Interviewer: The target is a ribosomal protein from green plants: MKVCMLGDAQHVEEAEKMGLDYMDVEALKKMNKNKKLVKKLAKKYHAFLASETIIKKIPRLLGPGLNKAGKFPTLVTHQEFLESKVNETKSTVKFQLKKVLCMGVAVGNLSMCRGP

The starting minibinder is: DEVIERLEKYLKSEGVLSEKRIKLVLKVFELNEKLVKKFIKKKGIDFDFDKAEFYVDVDKNYVVVLIIYKKNVLSFGFEFINDNEIEVSMGLNV

All structures and binding outcomes here are computed, not measured. Does changing the binder with G91Q and V94N help or hurt?

Designer: It is predicted to help, so this variant becomes the reference, the design to beat. Glycine 91, in the binder's fourth strand, makes little contact. Glutamine reaches target G70, F72 and Q96 and hydrogen-bonds to the backbone of K71 and F72. At the binder's tip, N94 trades valine's contact with target V93 for one with K94, adding a backbone hydrogen bond to K85. Either change could be responsible.

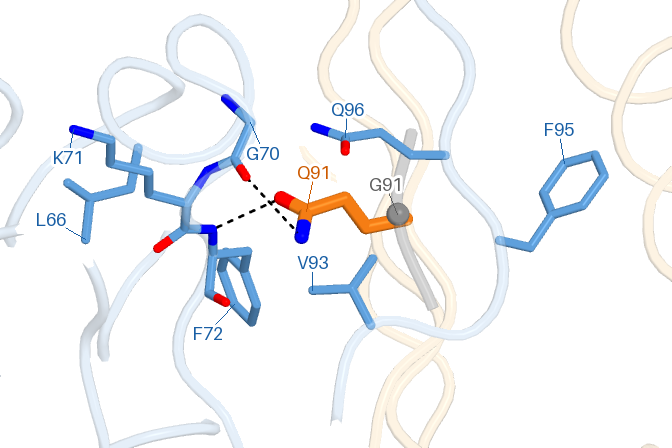
G91Q near target G70, K71, F72 and Q96, with the old side chain gray, the new orange and target residues blue. Only one of the repeated predictions is pictured each time, with dashes for its possible hydrogen bonds; only those that persist from model to model count as bonds in the text.

Interviewer: Is binding better or worse with M90I?

Designer: Predicted binding is about equal, so the reference stays. Both hydrophobic side chains lie against target F95 and L97, and the backbone bond to L97 survives.

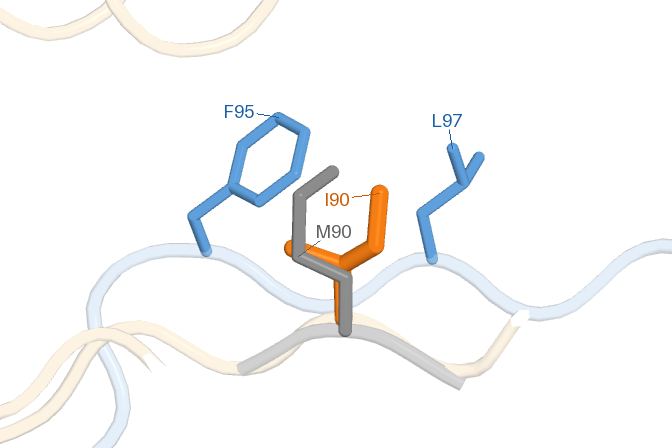
M90I beside target F95 and L97.

Interviewer: Should I expect L35Y with F39Y to alter binding?

Designer: Expect it to stay intact, and neither is kept. In the binder's second helix, Y35 meets target F95, where leucine only grazed L97 and K99. Y39 retains phenylalanine's contact with target F95 but loses K94, so gain and loss may cancel.

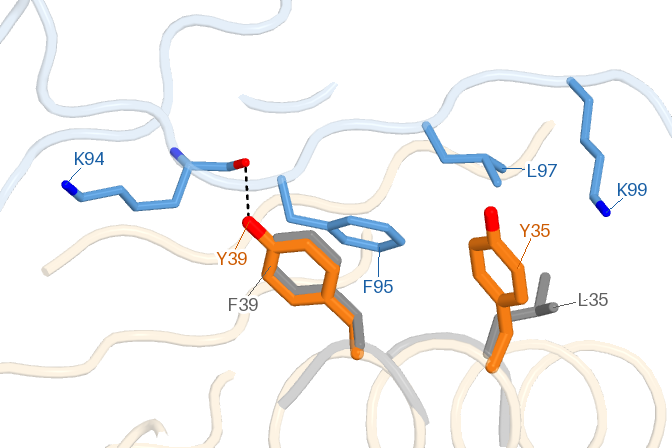
L35Y and F39Y near target K94, F95, L97 and K99.

Interviewer: What does G77D do to affinity?

Designer: It lowers predicted affinity sharply and is dropped. This third-strand glycine scarcely meets target N67. Aspartate presses against P64 and N67, while binder Y62 and S89 lose contacts. Its size, or a charge buried without a partner, probably fits poorly here.

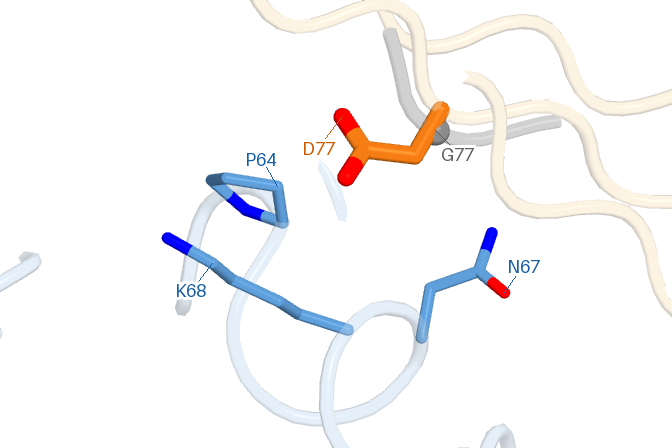
G77D beside target P64, N67 and K68.

Interviewer: What would you expect from S89F with N94P?

Designer: Probably no difference in binding strength, so the reference stands. Serine 89 contacts target N67, and phenylalanine extends that to K68 and K98. Proline meets target T92 but gives up K94 and the hydrogen bond to K85, possibly offsetting a gain.

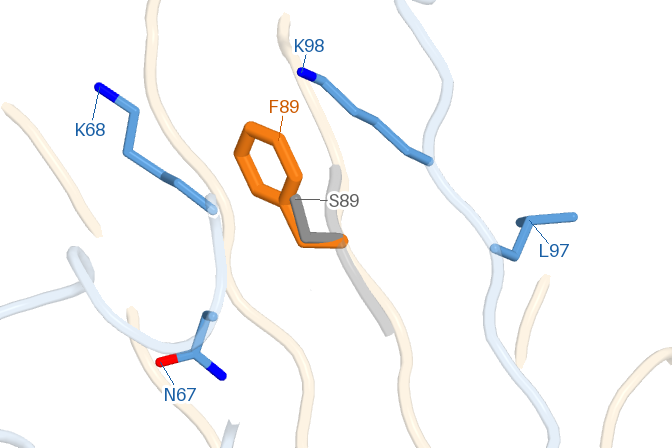
S89F near target N67, K68 and K98.

Interviewer: Does N93D hurt or help?

Designer: Neither, by prediction, so asparagine stays. Its hydrogen bond to the backbone of target F72 gives way to aspartate's bond to T74 and contact with K94, apparently an even exchange.

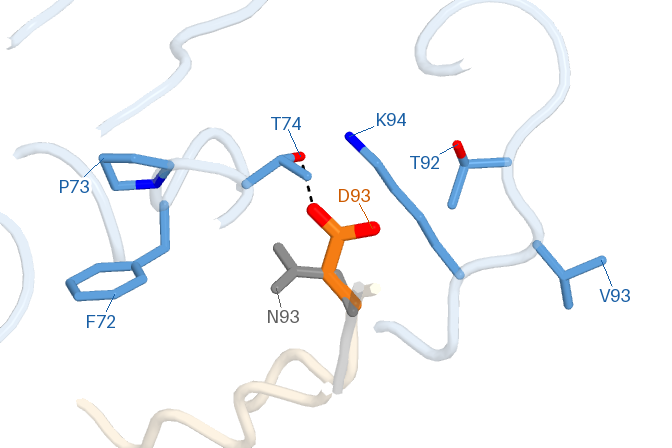
N93D among target F72, T74 and K94.

Interviewer: Is Y55F with M90I better or worse than the reference?

Designer: Modelled binding looks about equal, and the pair is set aside. On the binder's first strand, phenylalanine rests against target K56 as tyrosine does, suggesting the hydroxyl is dispensable. I90 again preserves methionine's contacts.

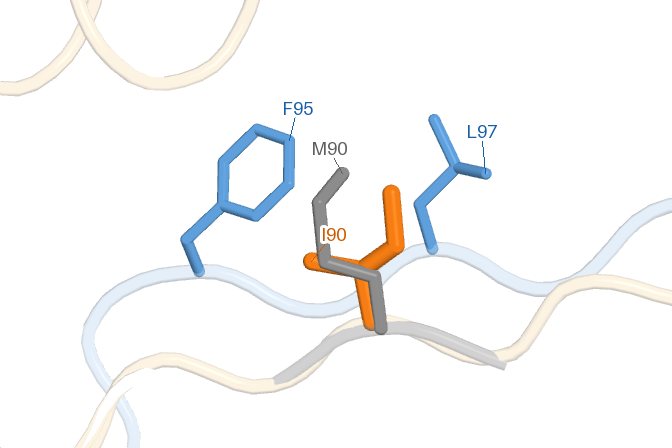
M90I with target F95 and L97.

Interviewer: Does Y55D leave binding intact or change it?

Designer: It leaves predicted binding intact, and tyrosine stays. Aspartate still touches target K56 but forms no salt bridge, despite the opposite charge. The ring seems inessential too.

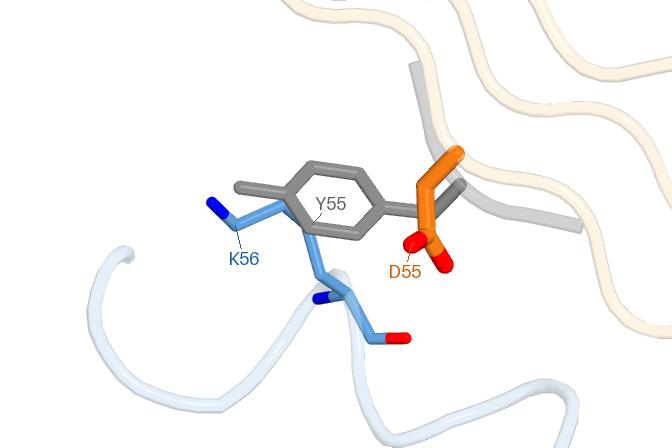
Y55D beside target K56.

Interviewer: What does Q91M do to affinity?

Designer: Computed affinity is unchanged, so glutamine remains. Methionine loses the hydrogen bonds to the target backbone but lies along G70, K71, F72 and V93. Packing may substitute for polar bonding here.

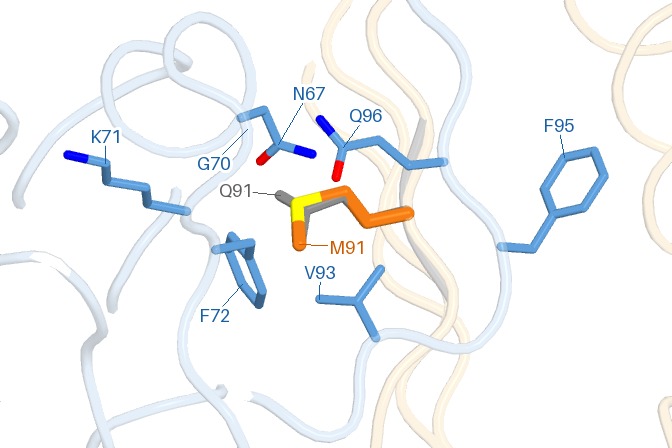
Q91M near target G70, K71, F72 and V93.

Interviewer: What would F76Y with L92G do to binding strength?

Designer: Probably weaken it, so both are discarded. Either ring at binder position 76 only brushes target N67. Leucine 92 makes backbone hydrogen bonds with target K94 and F95, whereas glycine keeps only the F95 pairing. Its flexibility may loosen the strand, though this variant doesn't separate the changes.

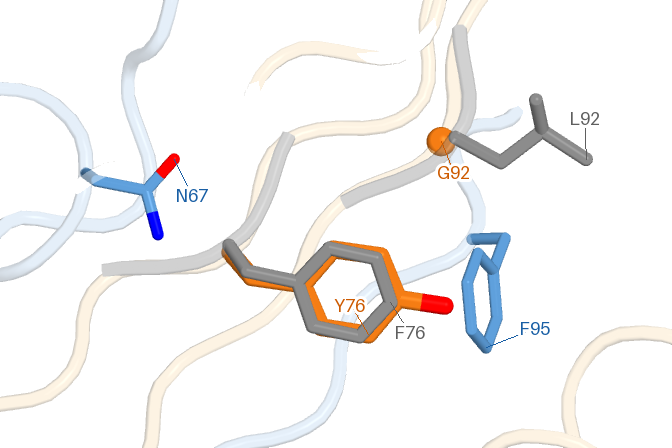
F76Y and L92G with target N67 and F95.

Interviewer: Does Y55F with S75L help or hurt?

Designer: It hurts in the prediction and is dropped. F55 still meets target K56. On the third strand, leucine keeps serine's contact with target F72 but cannot hydrogen-bond to N67, merely resting against it. Since Y55F was tolerated earlier, S75L is the likelier cause.

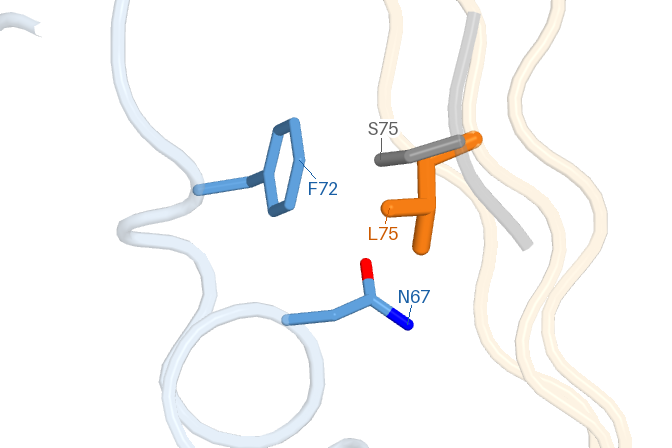
S75L beside target N67 and F72.

Interviewer: Does G77A leave binding better or worse?

Designer: Better, as modelled, and it joins the reference. Alanine settles against target P64 and N67, where glycine hardly made contact. Aspartate reached the same residues and fared far worse, so the space seems to suit a small, uncharged group.

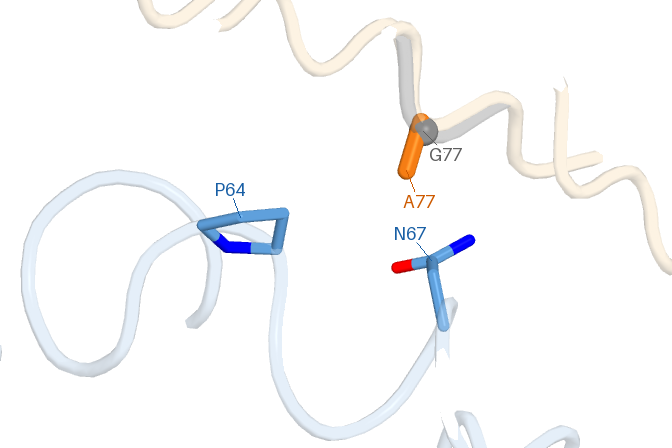
G77A beside target P64 and N67.

Interviewer: Should I expect L92K to change binding?

Designer: Yes, the prediction shifts for the worse, so leucine stays. Lysine touches target F95 and keeps that backbone bond, but loses both packing and backbone pairing with target K94. Charge repulsion could contribute, although the glycine variant lost that pairing too, suggesting leucine helps seat the strand.

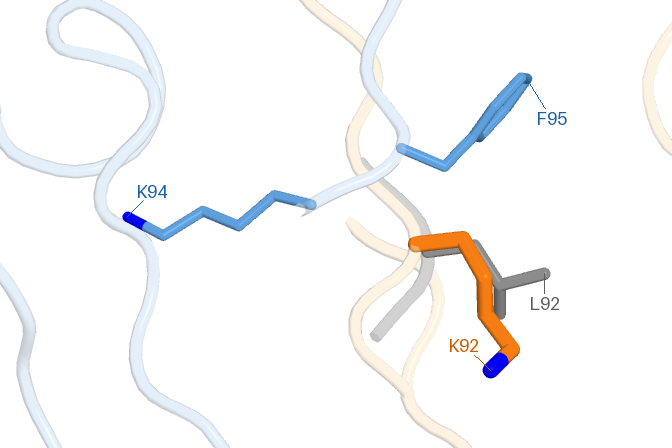
L92K beside target K94 and F95.

Interviewer: What do S89F and M90I together do to affinity?

Designer: They raise predicted affinity, and both enter the reference. F89 again reaches beyond target N67 to K68 and K98, whose long hydrocarbon stems can support a ring. I90 holds methionine's contacts with target F95 and L97. The ring is a tempting explanation, but each change appeared earlier in a neutral variant, and binder A77 is now present, so neither earns sole credit.

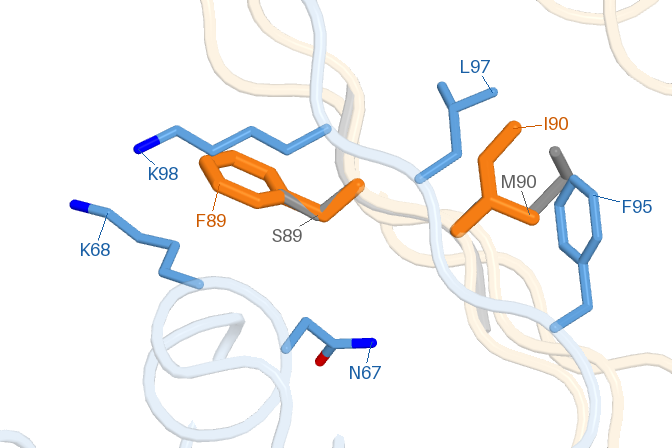
S89F and M90I with target N67, K68, F95, L97 and K98.

Interviewer: What would you expect of I81L with L92S?

Designer: Probably weaker binding, so neither is kept. On the third strand, L81 largely loses isoleucine's contact with target V100. S92 retains target F95 but loses packing and backbone pairing with K94. That echoes the other replacements of binder L92, though I81L may share the blame.

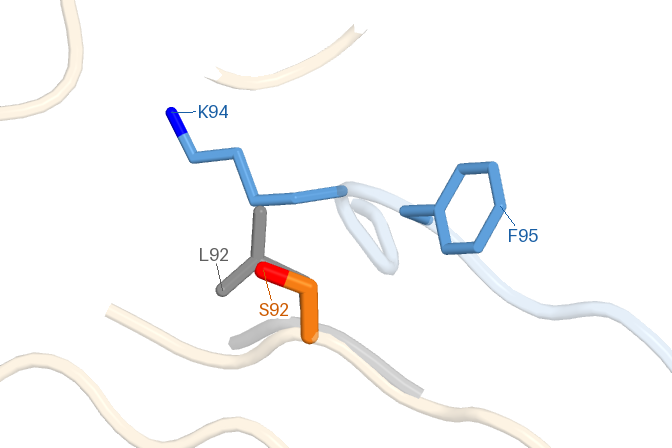
L92S beside target K94 and F95.

Interviewer: Does I81K hurt or help?

Designer: Neither, in the prediction, so isoleucine stays. Lysine also lies against target V100, presumably using its hydrocarbon stem.

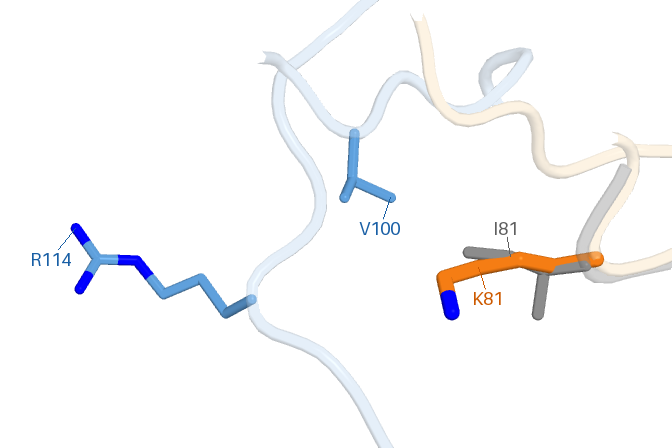
I81K near target V100 and R114.

Interviewer: Which design comes out best overall?

Designer: The one carrying G77A, S89F, M90I, G91Q and V94N, predicted to bind far better than the start: DEVIERLEKYLKSEGVLSEKRIKLVLKVFELNEKLVKKFIKKKGIDFDFDKAEFYVDVDKNYVVVLIIYKKNVLSFAFEFINDNEIEVFIQLNN

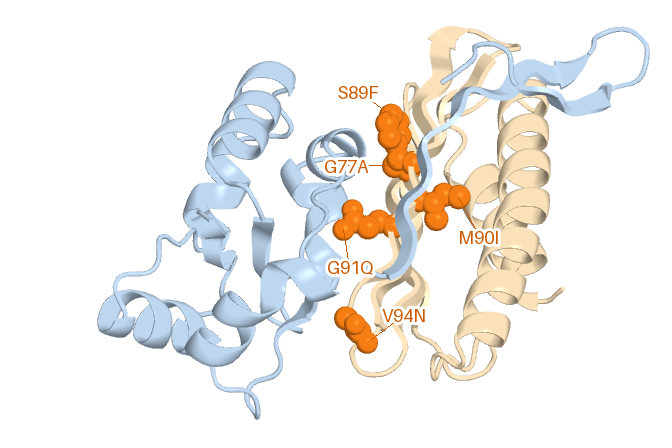
The final complex, with the target pale blue, the binder pale orange and side chains that differ from the start as orange spheres.

Interviewer: What does this target want from a binder?

Designer: The predictions favor a fourth strand that pairs its backbone with the target's strand from K94 to L101. Along it, they favor phenylalanine at binder position 89 together with isoleucine at 90, a long side chain such as glutamine or methionine at 91, and leucine at 92. Asparagine at 94 accompanies a gain, but only alongside Q91.

Facing target N67, they favor small binder residues: alanine at 77 and a hydrogen-bonding serine at 75. The modelled interface also includes hydrophobic second-helix contacts with target F95, L101 and L110, and salt bridges from binder D57, E79 and E87 to target lysines, though no variant tests those acids directly.

Binder positions 55, 81 and 93 tolerate some variety. The predictions argue against aspartate at 77, lysine at 92 and, less certainly because they come in paired changes, glycine or serine at 92 and leucine at 75.